Recognition of an LRRNT domain-containing protein by a nanobody

A loop surface that mixes hydrophobic side chains, charges and exposed backbone poses a chemical problem: a binder must cover the nonpolar groups while satisfying any polar ones it buries. Here the target was such a surface on an LRRNT domain-containing protein from Euteleostomi, and the binder was a 113-residue nanobody. All structures and binding effects below were predicted by computation, and none was measured.

Target sequence: MFVLEGLVLCALLGGAGAQSCPSQCSCSGTAVDCHGQSLRSVPRNIPRNAERLDLNANNLTKITKADFAGLKNLRVLQLMENKISSIERGAFQDLRELERL

Starting nanobody: DVQLQASGGGSVQAGGSLRLSCVASQNISRFNALGWYRQVPGSQRERVALIIFGLEYYAGSVEGRFTISRDNAKNSIYLQMNNLKPEDSAVYYCRAISSESYWGQGTQVTVSS

Predicted complex (target, then binder):
């Protein structure tokens, strides 16, 4: 039962490092769509091959150093319509390919 | 449309300094990120320095030698390049990033030994 094991693994692996889609998001190819999910923090298990990440229209207040760590291929990051009031130093260090923000 | 005009390139001996300038046609406070990139023929453009939400980031090869800055009143972005090395020779491009990305036309920097 491959699908069941994959689904269970995804649900149990919140933050475990497997390349799976965050449960609050929809993933298609290298695009990760988390818009409008009432998120209060950036999901921890964003696929490392992600090129596009949509976090618009959530309840984010803080961007931490870990939030985008390792997302070296990220080209589009959308953070509009949040309540961000603080950004940790180093939060964008790994985003070397960033083209749109 | 946003237009960016880069200038200040030129030829300099190793160990020298140059200051690049980039003037925007619109208020630069509107952009989420402002930066300088460089390209050697046959290679992809690489990020040299970036201001993003007021935070500064530098490529490891230029950290401690280059300084990015901005002057909102003059709609200008700067790159102060000190202790230049031959490997810093490239075309330098300024960039402004929001929901869209805008590039300046490059300015050539040539560092001779």
């Amino acid at each position: 039962m491959f699908v069941l094991e994959g689904l269970v693994l995804c649900a149990l692996l919140g933050g475990a490092g497997a390349q799976s889609c965050p449960s609050q998001c929809s993933c298609s190819g290298t695009a990760v769509d988390c818009h409008g999910q009432s998120l209060r923090s950036v999901p921890r298990n964003i696929p490392r091959n992600a090129e596009r990440l949509d976090l618009n229209a959530n309840n984010l207040t803080k961007i931490t150093k870990a939030d985008f760590a390792g997302l070296k291929n990220l080209r589009v990051l959308q953070l509009m319509e949040n309540k961000i009031s603080s950004i940790e130093r180093g939060a964008f260090q790994d985003l070397r390919e960033l083209e749109r923000l | 449309d946003v237009q960016l005009q880069a200038s200040g390139g030129g030829s300099v001996q190793a160990g020298g300094s140059l200051r690049l300038s980039c003037v925007a046609s619109q208020n630069i406070s509107r952009f989420n990120a402002l930066g300088w990139y460089r390209q050697v023929p046959g290679s992809q453009r690489e990020r040299v320095a970036l201001i993003i939400f007021g935070l500064e980031y530098y490529a490891g090869s230029v950290e401690g030698r280059f300084t990015i800055s901005r002057d909102n009143a003059k709609n200008s972005i700067y790159l102060q390049m000190n202790n230049l090395k031959p490997e810093d020779s490239a075309v330098y491009y300024c960039r402004a990033i929001s929901s869209e990305s805008y590039w300046g036309q490059g300015t050539q920097v040539t560092v001779s030994s």

Numbering is sequential along each chain and follows no antibody scheme. In the starting model, binder I52, F53, L55 and Y57 of CDR2 lay against a patch comprising target I87, G90, F92, Q93 and L101. Binder N32, R47, R95, Y57 and S98 hydrogen-bonded to target backbone. Every change was made in the binder and compared with the parent sequence, the best design up to that point.

1. With A33->P + Y57->F + R95->P + S101->Q, the binder was predicted to bind far less avidly. No reliable pose emerged. Binder Y57 and R95 had bonded to the backbone of target F92 and L98, which neither replacement side chain could do, while binder A33 and S101 had been peripheral. No single change could be blamed.

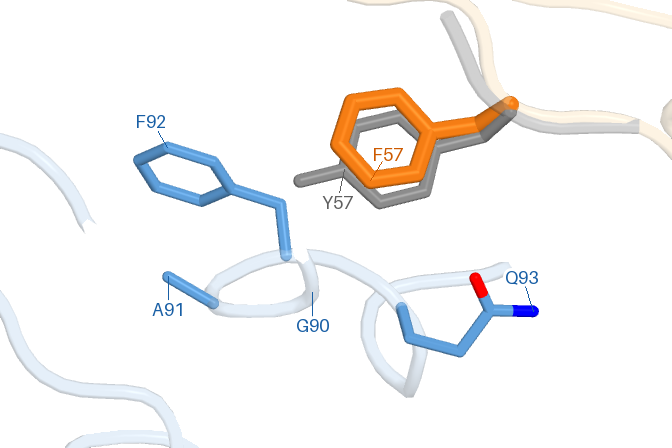
Y57->F overlaid on the earlier pose near target G90, A91, F92 and Q93, with the old side chain gray, the new one orange and target residues blue. The close-ups each come from a single predicted structure, whose polar contacts are dashed; the text counts only contacts that most of the models share.

2. Binding was evaluated for A59->D, which was predicted to help. The CDR2 alanine had made no lasting contact, whereas aspartate formed a salt bridge with target R96. Binder R47, in the framework, also gained a bond to the backbone of target Q93. Charge pairing plausibly contributed, and this variant became the parent sequence.

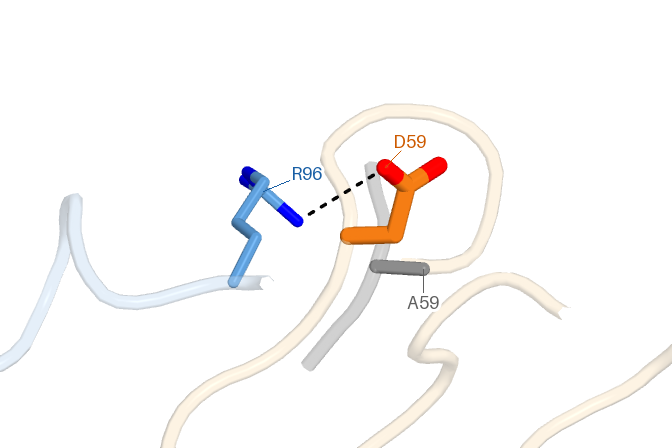
A59->D beside target R96.

3. F53->Y left predicted binding about level. Both rings rested on target I87, F92 and L101, and the added hydroxyl apparently contributed little. Phenylalanine was retained.

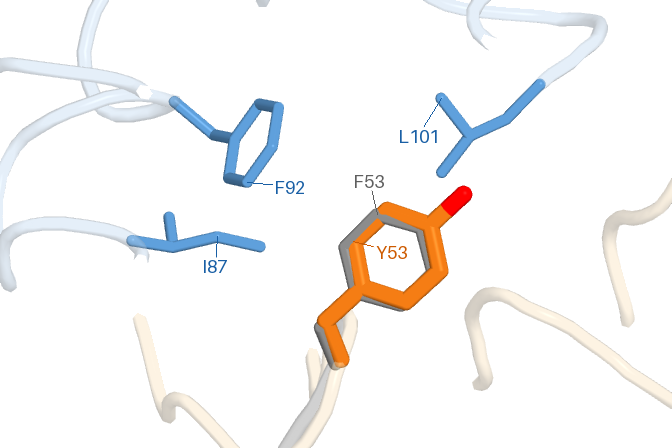
F53->Y with target I87, F92 and L101.

4. For N32->I + Y57->L + R95->W + E100->H, the prediction was a large regression, with no dependable pose. Binder N32, Y57 and R95 had each bonded to target backbone, and binder E100 had paired with target R100. Disturbing so many polar contacts together probably cost too much, although their shares could not be separated.

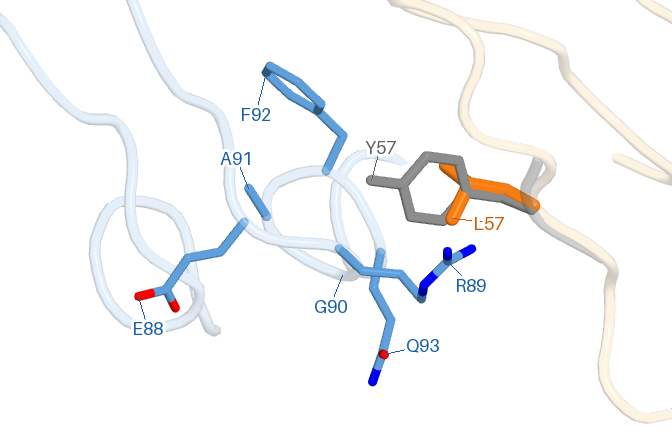
Y57->L overlaid on the earlier pose, with target E88 through Q93.

5. With Y57->F alone, the binder was expected to bind far less avidly, and it could not be placed with confidence. Tyrosine had covered target G90, F92 and Q93 while bonding to the F92 backbone. Phenylalanine lacks only the hydroxyl, suggesting that an aromatic ring here depended on that polar anchor.

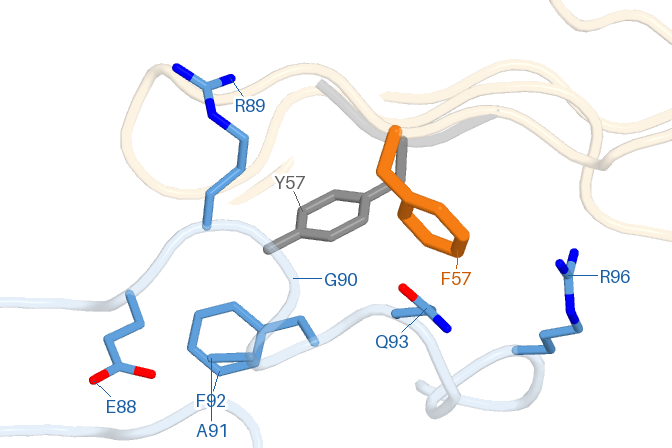
Y57->F overlaid on the earlier pose, with target E88 through Q93 and R96.

6. F53->R was computed to hurt binding severely, leaving no credible pose. Phenylalanine had occupied the hydrophobic cluster of target I87, F92 and L101. Since tyrosine was tolerated, the likely difficulty was exchanging a ring for a flexible, charged group that is costly to bury.

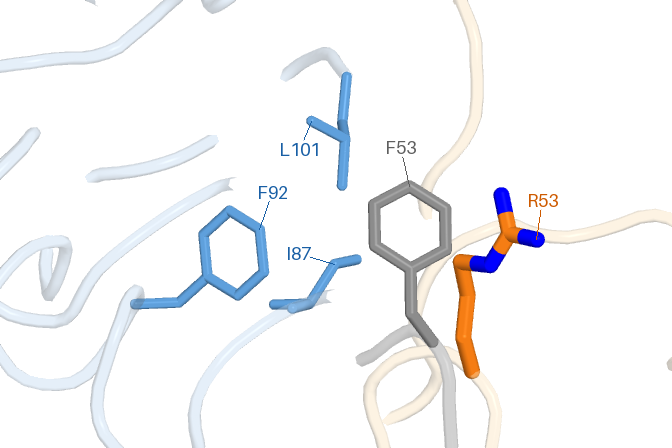
F53->R overlaid on the earlier pose, with target I87, F92 and L101.

7. Y57->S weakened predicted binding. Serine made no lasting target contact, and binder R47 lost its bond to the backbone of target L95. The short side chain presumably could not deliver its hydroxyl or cover the surface. The contacts did not explain why it fared less badly than phenylalanine.

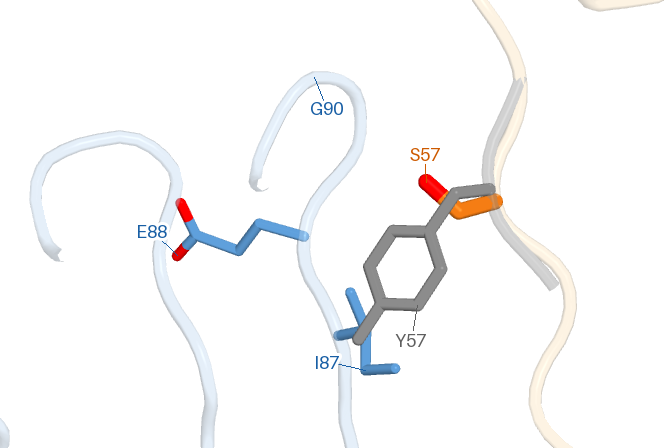
Y57->S near target I87, E88 and G90, with the old binder overlaid on the new pose.

8. For E100->D, modelled binding was essentially unchanged. The CDR3 glutamate had formed a salt bridge with target R100, while the shorter aspartate only grazed target E99 and R100. That bridge therefore seemed dispensable, and the parent sequence stood.

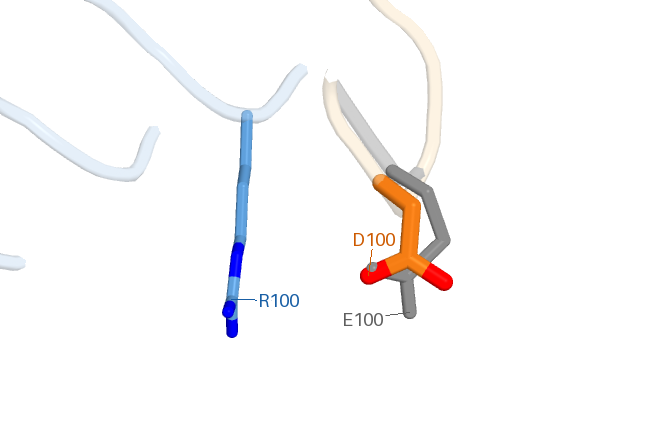
E100->D beside target R100.

9. With L55->I + Y57->I + Y58->L + R95->T, the binder was expected to bind much as before. Binder I55 still met target I87, I57 lay against target F92 and Q93, and L58 brushed target Q93. The backbone bonds from binder positions 47 (to target L95), 57 and 95 disappeared. The contacts did not explain this tolerance, but tyrosine was evidently replaceable in some settings. The variant was not adopted.

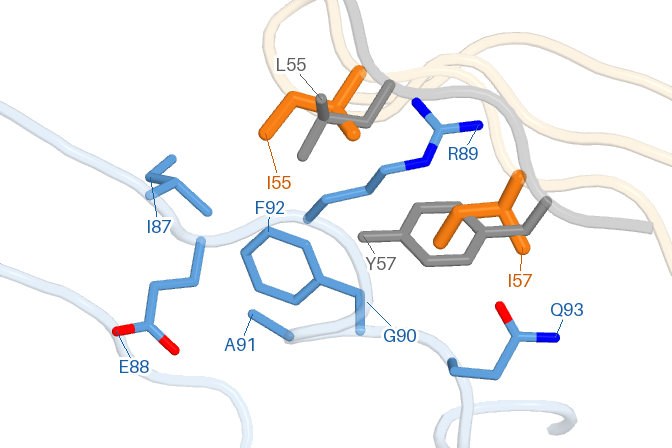
Y57->I and L55->I with target I87 through Q93.

10. Evaluation of L55->E predicted better binding. Leucine had touched target I87, whereas glutamate lay along target R89 and formed a salt bridge with it. The ion pair appeared to be worth more than the hydrophobic contact it replaced, and this variant became the parent sequence.

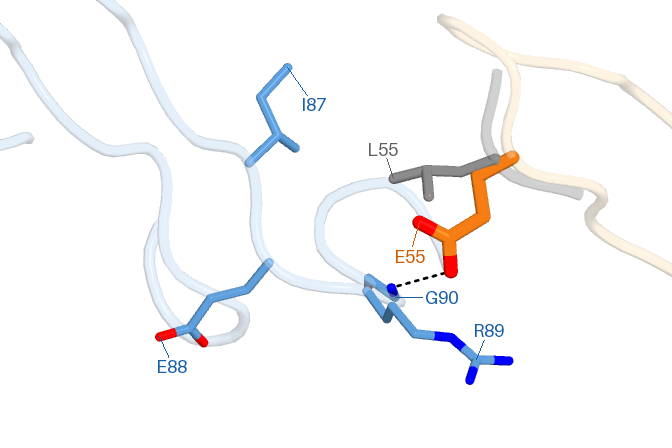
L55->E with target I87, E88, R89 and G90.

11. N32->Y caused a steep decline in predicted binding. The CDR1 asparagine had both touched target L101 and bonded to its backbone, but tyrosine kept only the packing. Binder I52 gained contact with the same leucine, without apparent compensation. The lost bond or the ring's bulk may have been responsible.

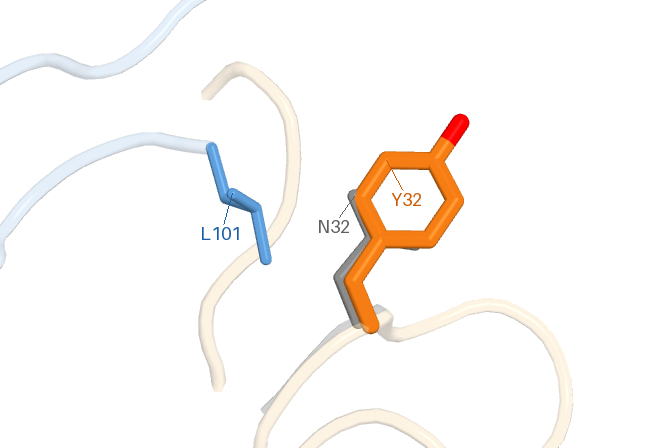
N32->Y beside target L101.

12. For S98->D, the prediction was little change. Both CDR3 residues made a backbone-to-backbone hydrogen bond with target L101, an interaction that needs no particular side chain. Serine stayed.

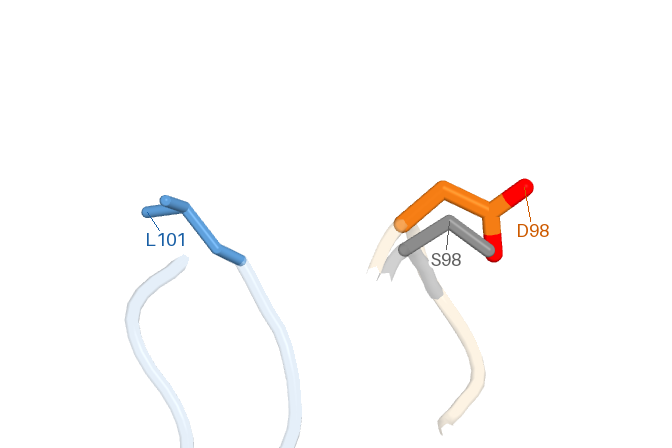
S98->D beside target L101.

13. With N32->R + E55->D + D59->G + E100->D, the binder was predicted to bind more avidly. Binder R32 preserved the packing and backbone bond to target L101, and D55 preserved the bridge to target R89. The bridges from binder positions 59 and 100 to target R96 and R100 vanished, as did packing between binder R95 and target E99. The contacts did not account for the gain, and no one change could be credited. All four entered the parent sequence.

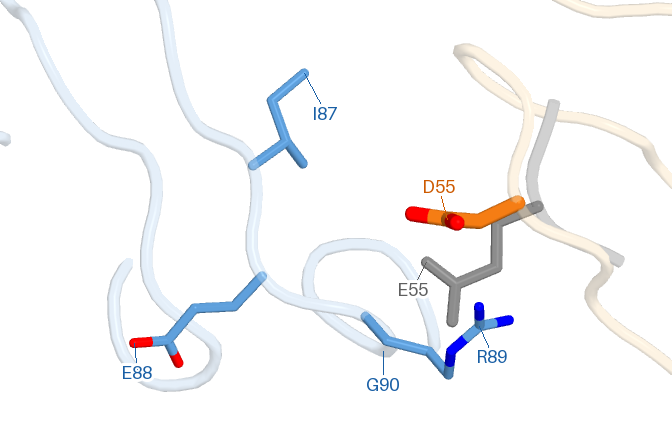
E55->D with target I87, E88, R89 and G90.

14. I52->Y was computed to hurt binding greatly, and no reliable pose remained. Isoleucine had packed against target F92. A larger, hydroxyl-bearing ring probably did not fit this nonpolar contact.

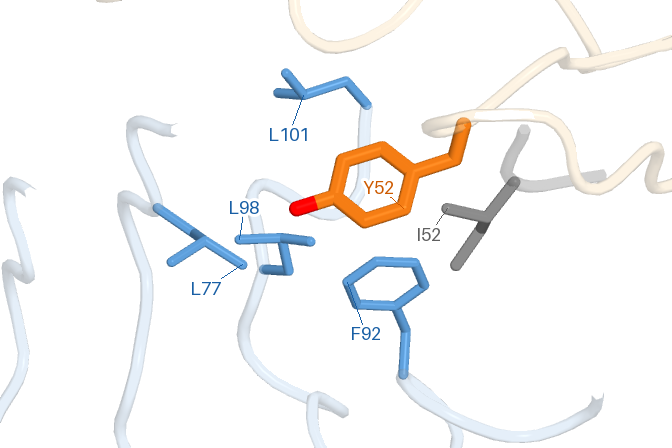
I52->Y with target L77, F92, L98 and L101.

15. R32->N + G59->Y + S99->G + D100->N sharply reduced predicted binding. Binder N32 kept both interactions with target L101, while Y59 and N100 made only glancing contacts. Binder position 99 lost its backbone bond to target R100. Glycine's flexibility may have loosened CDR3, but that change was not tested alone.

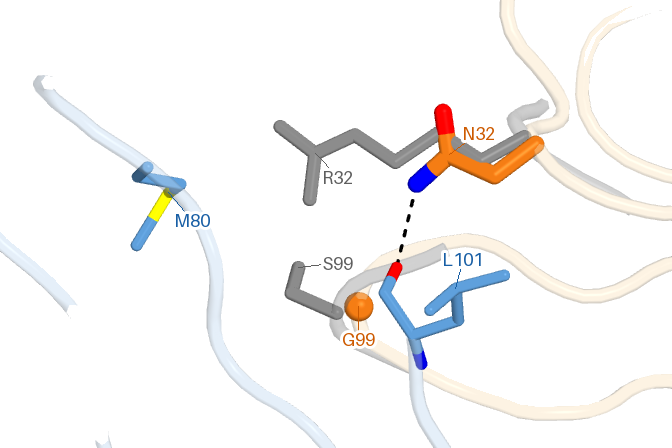
R32->N and S99->G with target M80 and L101.

16. For D55->L, the prediction was a regression. Leucine returned to target I87 at the expense of the salt bridge with target R89, and binder Y57 lost a bond to the backbone of target G90. This mirrored variant 10 and supported a preference for an acid here.

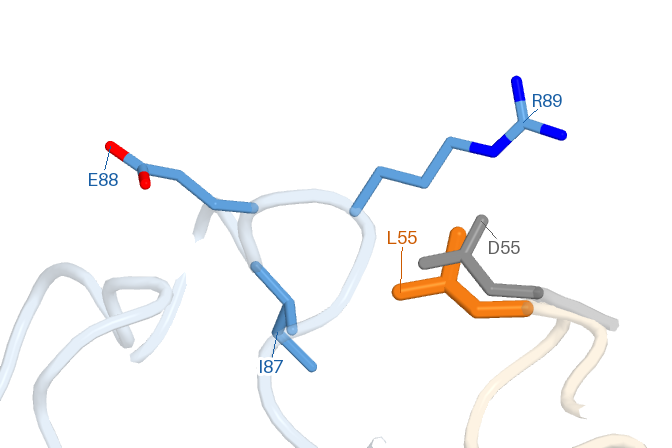
D55->L with target I87, E88 and R89.

The best design overall was variant 13, which differed from the start by N32->R + L55->D + A59->G + E100->D. Its predicted binding was far better than that of the starting nanobody, although the modelled interface was only moderately confident.

Final nanobody: DVQLQASGGGSVQAGGSLRLSCVASQNISRFRALGWYRQVPGSQRERVALIIFGDEYYGGSVEGRFTISRDNAKNSIYLQMNNLKPEDSAVYYCRAISSDSYWGQGTQVTVSS

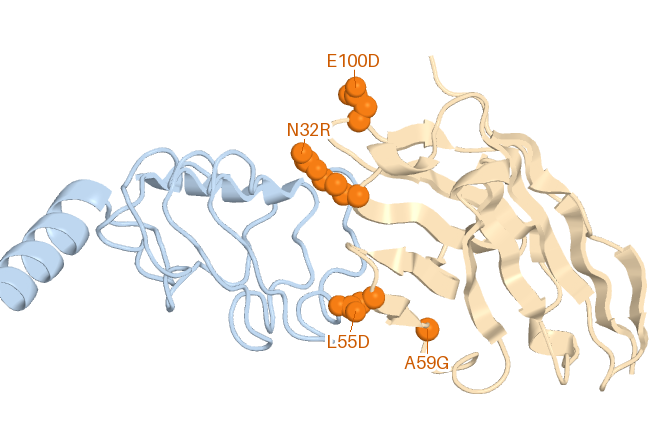
The final complex, with the target pale blue, the binder pale orange and side chains that differ from the start shown as orange spheres.

The predictions favored a hydrophobic center with polar anchors around it. Against target I87, F92 and L101, binder position 53 preferred an uncharged aromatic ring, while position 52 favored isoleucine over tyrosine at target F92. Tyrosine was the best-supported choice at binder position 57, where it bonded to the backbone of target G90, A91 and F92 in the final model. Binder position 55 favored an acid facing target R89, and position 32 suited asparagine or arginine, both able to bond to the backbone of target L101. Binder R47, R95, S98 and S99 supplied further hydrogen bonds, and I97 packed against target R100. Salt bridges to target R96 and R100 appeared optional. The changes to avoid, on these predictions, were arginine at binder position 53, tyrosine at 32 or 52, a return to leucine at 55, and phenylalanine or serine at 57.